Reshaping a nanobody against a chalcone isomerase domain-containing protein

The target is a chalcone isomerase domain-containing protein from Burkholderiaceae, and the binder covers a mostly helical face of it. That face mixes two characters. L98, L110, I117, V121 and L124 offer greasy surface, while R95, R102 and R103 bring positive charge and D91, E106 and E114 negative charge. A short loop, H105 and E106, sits at one edge, with P107 beside it.

Target sequence: MRLQAAAVALALASAWYGAGAAEIEGVHFPDSIELDGRRLALNGTGLREVYIIKTWVAALYTNAPAYSAAAVVGDGDRRIAITLLADLSIDRLGRSLLDALRRNHEPEQLSAIEPQIQAFVAALQSIGPTVKGDTLAIDMVQGTTRISFNDMAVGDPIPGPSFRDALLRAFVGDEPVDDNLRRSLLGLPAPTGPGV

The binder is a nanobody, numbered here sequentially along its chain.

Starting nanobody sequence: QVQLVESGGGLVQAGGSLRLSCAASGSNIFLYETGWYRQAPGKQRELVAAIEAFNFITYADSVKGRFTLSRDNAKNTVYLQMNSLKPEDTAVYYCNVGAKSSYWGQGTQVTVSS

Predicted starting complex, target first:
């Protein structure tokens, strides 16, 4: 079962030779996208599981290969593309991201970006009921963060590189929303067994 | 540092109501899970109710339907409306902000007489 779960998560990386750039849990992520006329390349894909429930898959797109948090966090265009695998509420997804964001930062860092966190929460809360297959994209472009749901903008662009970096750390930082997802987004192999 | 000031406790007869307030300073309570715990004599401190940024609220089973937690971000304050009070609700009620280091108020006594 764990090898099958790891194979499902690793099917992310090992699906490079399939019918699309990456197919994971039946979701296709192309090898590249354009964001504001600039090309981003697929860096990695991953699965978010809560216990045994597969909740969503994500893809990280970057302007250059990035296999560490230090390479992802910072300047440069990024997209995190998310596809829901269940009728998960966006509020629950957002809570998980905010929890990880809080774990990766000191109180002073959080206070400094509190208005941006409020804007992020408000944007996600404006999304109504969701169904399996719905998509959420988080685009980091030139110091702003933009959110779209099913390819439609949600909320105003959120300014500031500090919030951009904080949100990226929720995915790839030291205490991410999901350790296996973090490794897969960074193109790294899944962890080998517990406790090590 | 976060400072928490509770108010609204007191003595009330069973079936009565009280409204607790917790005003915070030094940090925005929006950023953290914030709420109320209580401790009766000889017992462990237990969660009563807590709210987080996405407005999910957790209530202890013993208070569901009787207590209501709310938050006013503009005043940096959380409120606990306690209705249909019972003698077993008698405790010291503590405000809590669950940052990396938990912050606690000094507590306010609630006493429910039969």
């Amino acid at each position: 079962m764990r090898l099958q779960a790891a194979a499902v998560a690793l099917a992310l990386a090992s699906a490079w030779y399939g019918a699309g750039a990456a197919e994971i849990e039946g979701v296709h992520f192309p090898d590249s996208i354009e964001l504001d006329g600039r090309r981003l390349a697929l860096n990695g894909t991953g699965l978010r599981e809560v216990y045994i429930i597969k909740t969503w898959v994500a893809a990280l797109y970057t302007n250059a290969p990035a296999y560490s948090a230090a390479a992802v966090v910072g300047d440069g265009d990024r997209r995190i593309a998310i596809t829901l695998l269940a009728d998960l509420s966006i509020d629950r997804l957002g809570r998980s991201l905010l929890d990880a964001l809080r774990r990766n930062h000191e109180p002073e860092q959080l206070s400094a970006i509190e208005p941006q966190i409020q804007a992020f929460v408000a944007a996600l809360q404006s999304i109504g009921p969701t169904v399996k297959g719905d998509t959420l994209a988080i685009d980091m472009v030139q110091g702003t963060t933009r959110i779209s749901f099913n390819d439609m903008a949600v909320g105003d662009p959120i300014p500031g590189p500090s919030f951009r970096d904080a949100l990226l750390r929720a995915f790839v930082g030291d205490e991410p929303v999901d350790d296996n997802l973090r490794r897969s987004l960074l193109g790294l192999p899944a962890p080998t067994g517990p406790g090590v | 540092q976060v400072q928490l000031v509770e108010s609204g406790g007191g003595l009330v007869q069973a079936g009565g109501s009280l409204r607790l307030s917790c005003a915070a300073s030094g940090s925005n309570i929006f950023l953290y899970e914030t709420g109320w715990y209580r401790q009766a004599p000889g017992k462990q401190r237990e969660l009563v109710a807590a709210i987080e940024a996405f407005n999910f609220i957790t209530y202890a089973d013993s208070v569901k339907g009787r207590f209501t937690l709310s938050r006013d971000n503009a005043k940096n304050t959380v409120y606990l409306q306690m209705n249909s009070l019972k003698p077993e609700d008698t405790a010291v009620y503590y405000c809590n902000v669950g940052a990396k280091s938990s912050y606690w108020g000094q507590g306010t006594q609630v006493t429910v007489s039969s």

Structures and binding effects alike are calculated here; nothing was measured.

In the starting design, the first binding loop (CDR1) lays F30 against I117, Q118 and V121. Its neighbour L31 touches L110, E114 and I117, and its backbone hydrogen-bonds to R102. Y32 rests on R102 and L110. From CDR2, F54 reaches D91, R95, L98, V121 and L124, among others, while E52 lies on R95 and F56 on D91, R92 and R95. From CDR3, K100 forms a salt bridge with E106 and a hydrogen bond to the backbone of H105. This design is the first current lead.

The first round tests S27N, at the start of CDR1. Predicted affinity decreases sharply, and the lead stays. S27 has no lasting contact with the target, and with N27 the model finds no reliable placement for the binder. Asparagine is bulkier than serine, which may matter in a tight spot, but the contacts don't settle it.

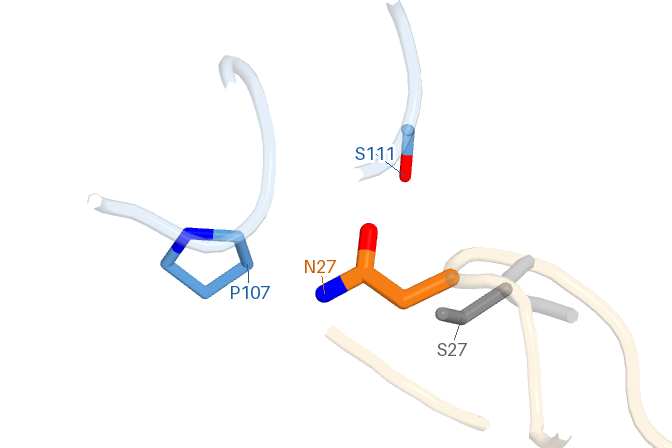
Close-up of S27N, with the old side chain in gray, the new one in orange and target residues P107 and S111 in blue. Only one of the repeated predictions is pictured each time, with dashes for its possible hydrogen bonds; the description keeps to bonds found in a majority of the models.

Next come four changes at once, S27F + F30S + L31F + E52L. The result is a large decrease in predicted affinity, so the lead is kept. No dependable pose emerges, and the contacts of F30, L31 and E52 can't be counted on. Serine at 30 is small and polar where phenylalanine covered I117 and V121, a likely handicap, though the four changes can't be told apart.

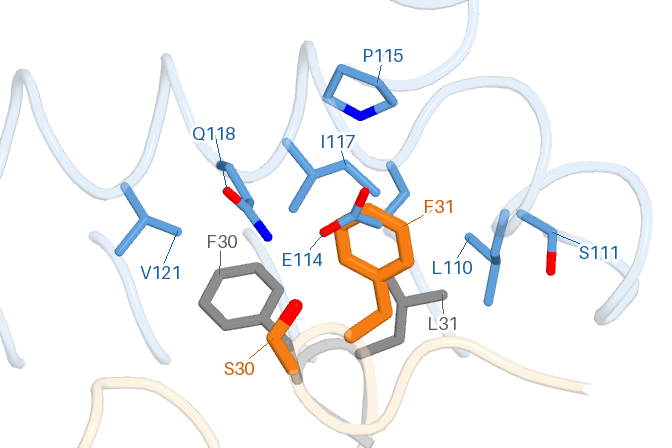
Close-up of L31F and F30S, the variant laid onto the earlier design's pose, with target residues L110, S111, E114, P115, I117, Q118 and V121.

S27G trims the same serine down to a hydrogen. Predicted affinity again decreases by a large margin, and the lead is unchanged. Neither residue holds the target steadily, but K100 loses its hydrogen bond to the backbone of H105. Glycine makes a loop more flexible, so the harm may be indirect.

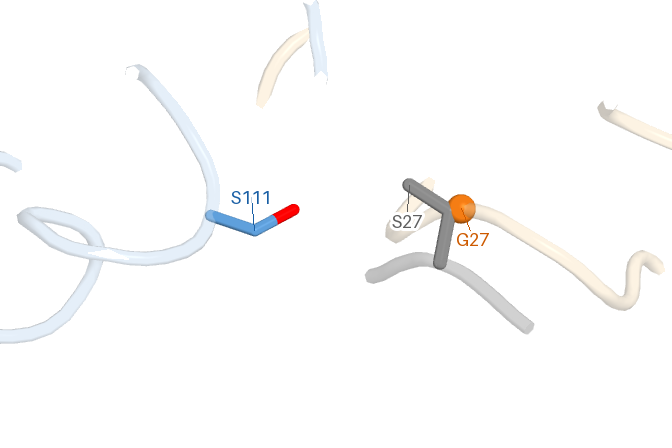
Close-up of S27G, with target residue S111.

The round after that makes the change Y32I, in CDR1. It brings a steep decrease in predicted affinity and isn't carried forward. Y32 lies against R102 and L110; I32 leaves the model without a trustworthy pose. Isoleucine could still suit L110, but it has neither the ring nor the hydroxyl of tyrosine, and losing one or both probably hurts.

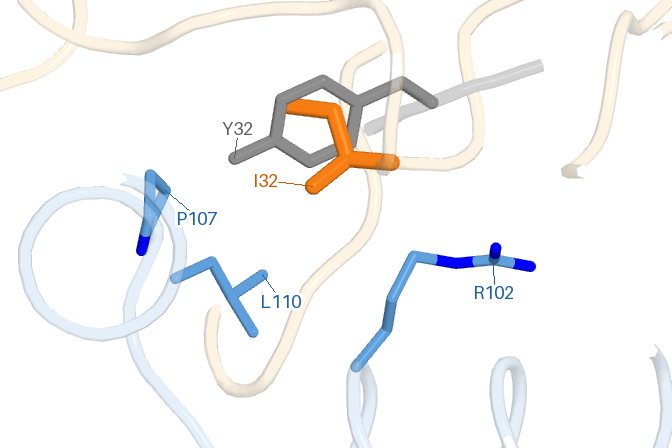
Close-up of Y32I, with target residues R102, P107 and L110.

Y32F is a finer test at that position, since it keeps the ring and removes only the hydroxyl. Here too predicted affinity decreases greatly, and Y32 remains. The placement is once more unreliable. The ring alone is evidently not enough in the model, yet no hydrogen bond from the hydroxyl is seen in the lead, so the contacts leave this result unexplained.

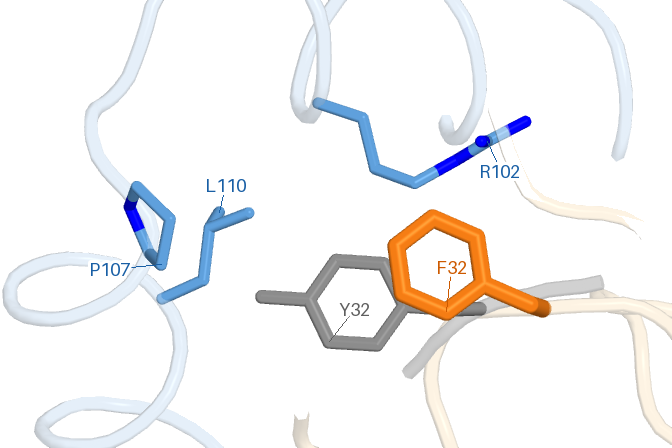
Close-up of Y32F, with target residues R102, P107 and L110.

In CDR2, the change F54R replaces an aromatic ring with a long, positively charged chain. Predicted affinity decreases severely, and the lead stands. F54 touches L98, V121 and L124 as well as R95, and its backbone hydrogen-bonds to Q125. With R54 no firm pose is found, plausibly because a charge is costly among greasy residues and unwelcome near R95.

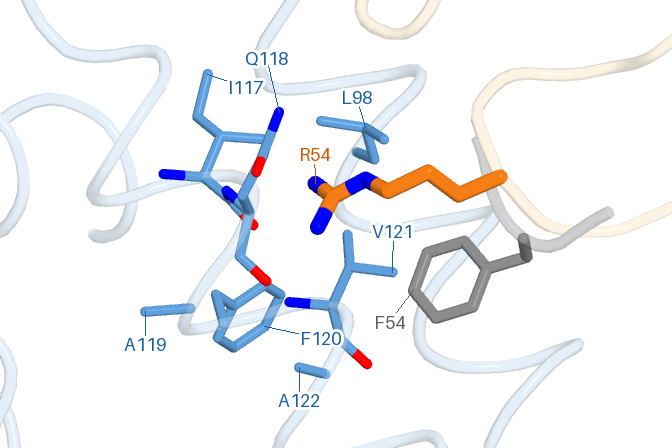
Close-up of F54R, the variant laid onto the earlier design's pose, with target residues L98, I117, Q118, A119, F120, V121 and A122.

E33I swaps a negative charge at the end of CDR1 for a greasy side chain. Predicted affinity increases clearly, and this design becomes the current lead. E33 made only slight contact with R95, whereas I33 sits against D99. Removing an acid from the neighbourhood of D99 may relieve repulsion. Around it, S27 gains a hydrogen bond to S111, the backbone of F30 gains one to R102, and Y32 now touches P107 instead of R102. F30 gives up I117 and V121 in the process.

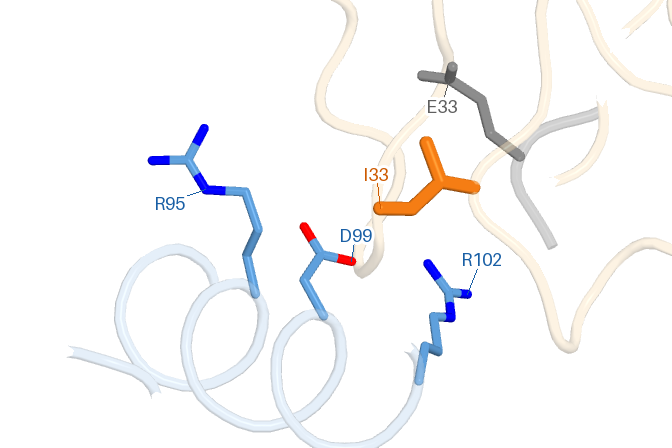
Close-up of E33I, with target residues R95, D99 and R102.

The following round combines N28Y + F30R + I33N + F56E on the new lead. Predicted affinity decreases heavily, and none of the four is kept. In the lead N28 hydrogen-bonds to E114, F30 lies on Q118, I33 on D99, and F56 on D91, R92 and R95. None of these contacts can be relied on in the variant, whose pose is uncertain. R30 would bring positive charge towards R102, one possible problem among four changes.

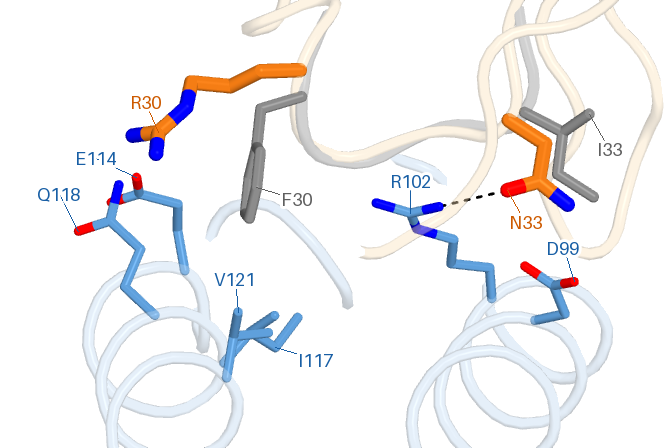
Close-up of F30R and I33N, with target residues D99, R102, E114, I117, Q118 and V121.

Another set of four follows: F30M + Y32E + F56W + S101Q. The outcome is a marked decrease in predicted affinity, leaving the lead as it was. Y32 touches P107 and L110, and S101, in CDR3, hydrogen-bonds to E106; the variant settles into no convincing pose. A charged glutamate is a poor match for L110, but the blame can't be divided among the four.

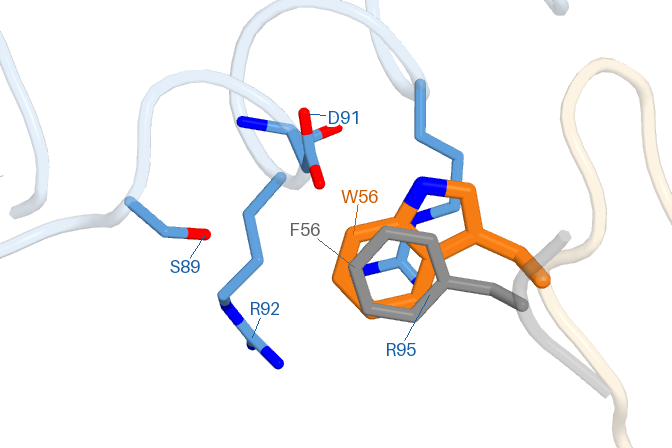
Close-up of F56W, the variant laid onto the earlier design's pose, with target residues S89, D91, R92 and R95.

Then F30L + L31F + I33R + K100R are made together. Predicted affinity decreases strongly, and the lead holds. K100 now lies along N104, H105 and E106, with backbone-to-backbone hydrogen bonds to R102 and H105, while the backbone of L31 also bonds to R102. The variant has no reliable placement. K100R keeps the positive charge, so charge at 100 doesn't rescue the set; which change does the damage is unknown.

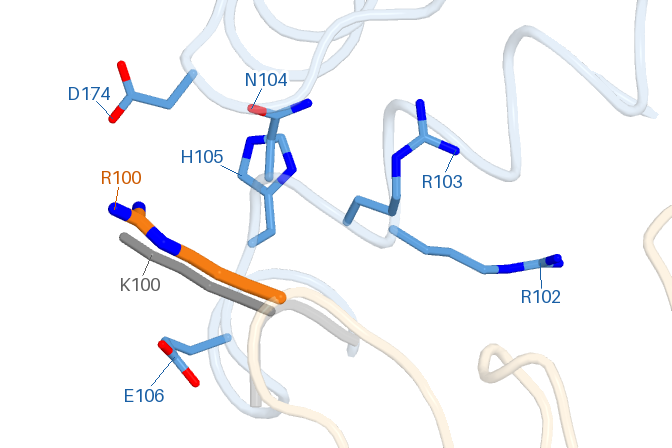
Close-up of K100R, with target residues R102, R103, N104, H105, E106 and D174.

G98K puts a long, charged side chain at the start of CDR3. Predicted affinity increases plainly, and the design becomes the current lead. Neither G98 nor K98 holds the target steadily. Nearby, Y103 gains a hydrogen bond to E106 as S101 loses its own. That looks like an even trade, so the contacts don't explain the gain.

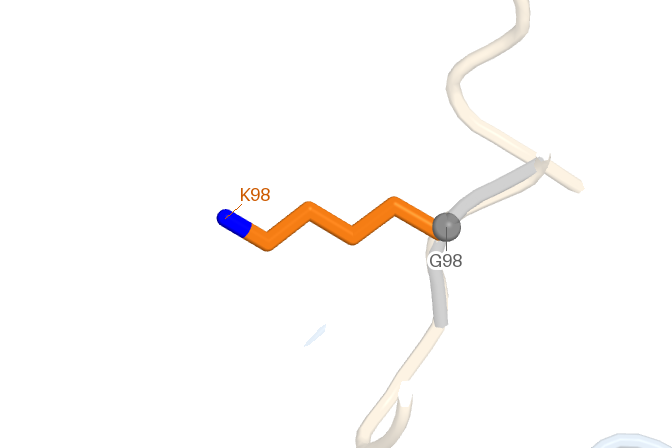
Close-up of G98K, where no target residue is close enough to be drawn.

One step along the loop, A99V adds a little greasy bulk. Predicted affinity decreases sharply, and A99 stays. The alanine just grazes R102, R103, H105 and L110; V99 presses on P107 instead. F30 regains V121 and L31 regains I117, but the backbone of F30 loses its hydrogen bond to R102 and Y32 loses P107. The extra size probably crowds this spot.

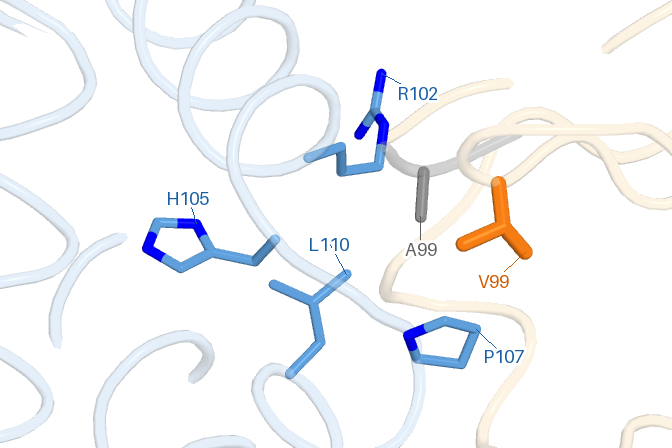
Close-up of A99V, with target residues R102, H105, P107 and L110.

K100N replaces the lysine with a shorter, neutral side chain. Predicted affinity decreases by a wide margin, and the change is dropped. N100 rests on P107 and gives up the backbone bonds to R102 and H105 as well as the contact with E106. Losing a positive charge beside E106 is a likely cost. F30 and Y32 also lose the same contacts as with A99V.

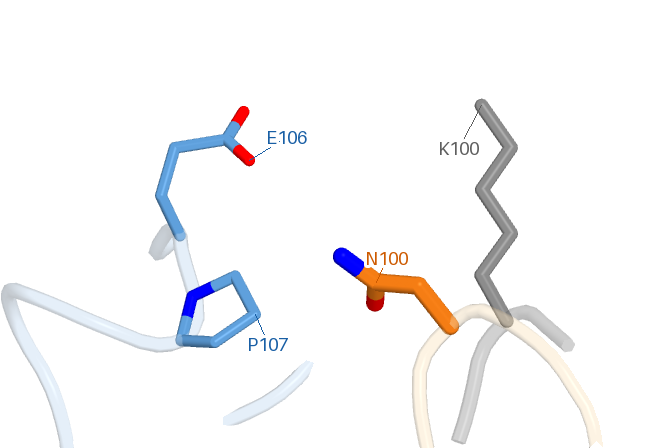
Close-up of K100N, the old binder laid onto the new pose, with target residues E106 and P107.

F54L returns to the CDR2 phenylalanine with a smaller greasy side chain. Predicted affinity decreases, though less drastically than with F54R, and the lead remains. L54 still covers D91, G94, L98, V121 and Q125 but no longer reaches R95 or L124. Less surface and no aromatic ring probably account for part of the loss. Y32 also loses L110, and Y103 its hydrogen bond to E106.

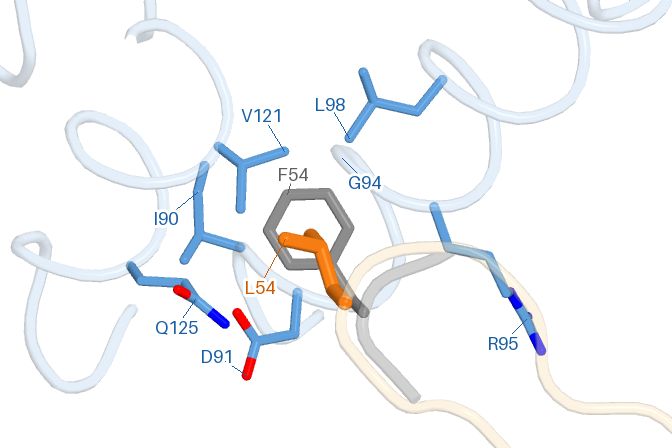
Close-up of F54L, with target residues I90, D91, G94, R95, L98, V121 and Q125.

The next round joins N28P + F30W + L31I + F56K. Predicted affinity increases clearly, and the four together form the new lead. W30 covers E114, I117, Q118 and V121 and hydrogen-bonds to E114, a bond N28 used to make; P28 keeps contact with E114 and S111. I31 retains L110, E114 and the backbone bond to R102. K56 lies on R95 despite their like charges. S27 now hydrogen-bonds to the backbone of P107, and Y32 touches R102 again, while E52 loses its salt bridge with R95. The broad tryptophan is a plausible contributor, but no variant isolates it.

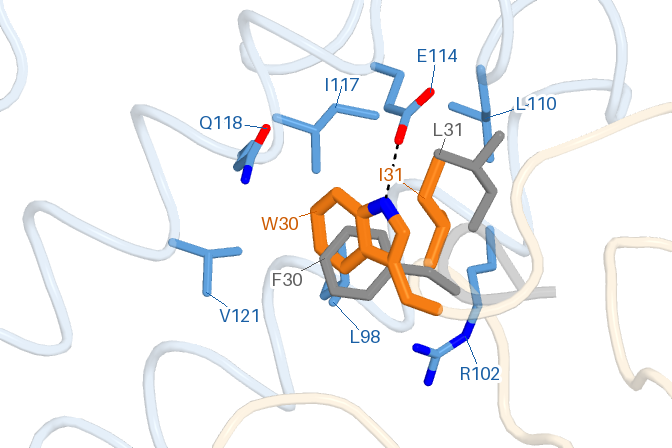
Close-up of L31I and F30W, with target residues L98, R102, L110, E114, I117, Q118 and V121.

This last lead is the best design overall, with a predicted affinity far above that of the start. It carries E33I, G98K, N28P, F30W, L31I and F56K.

Final nanobody sequence: QVQLVESGGGLVQAGGSLRLSCAASGSPIWIYITGWYRQAPGKQRELVAAIEAFNKITYADSVKGRFTLSRDNAKNTVYLQMNSLKPEDTAVYYCNVKAKSSYWGQGTQVTVSS

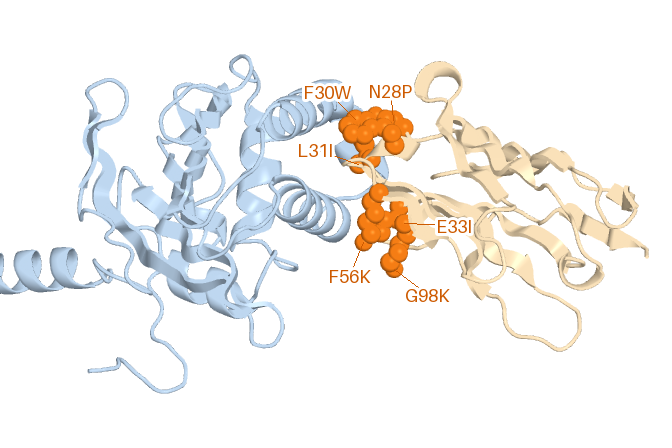
The whole final complex, target in pale blue and binder in pale orange, with the side chains that differ from the start as orange spheres.

Taken together, the predictions favor a binder that pairs greasy, aromatic surface with well-placed polar contacts. Position 54 wants a phenylalanine over L98, V121 and L124: leucine is poorer and arginine much poorer. Position 30 seems to suit a large aromatic side chain against I117 and V121, though every change there came in company. Position 32 wants tyrosine itself, as neither isoleucine nor phenylalanine replaces it. Position 31 does well with leucine or isoleucine beside L110; phenylalanine appears only in sets that fail.

At 33, isoleucine is favored over glutamate near D99. At 100, lysine suits the loop around H105 and E106, and asparagine does not; arginine was tried only in a failing set. Serine at 27 and alanine at 99 are best left alone, since every replacement tried there fares far worse. Lysine at 98 helps for reasons the contacts don't show, and lysine at 56 is tolerated within a successful set, so its own effect is open. The things to avoid are charge in the greasy patch around 54, added bulk at 99, and loss of the lysine facing E106.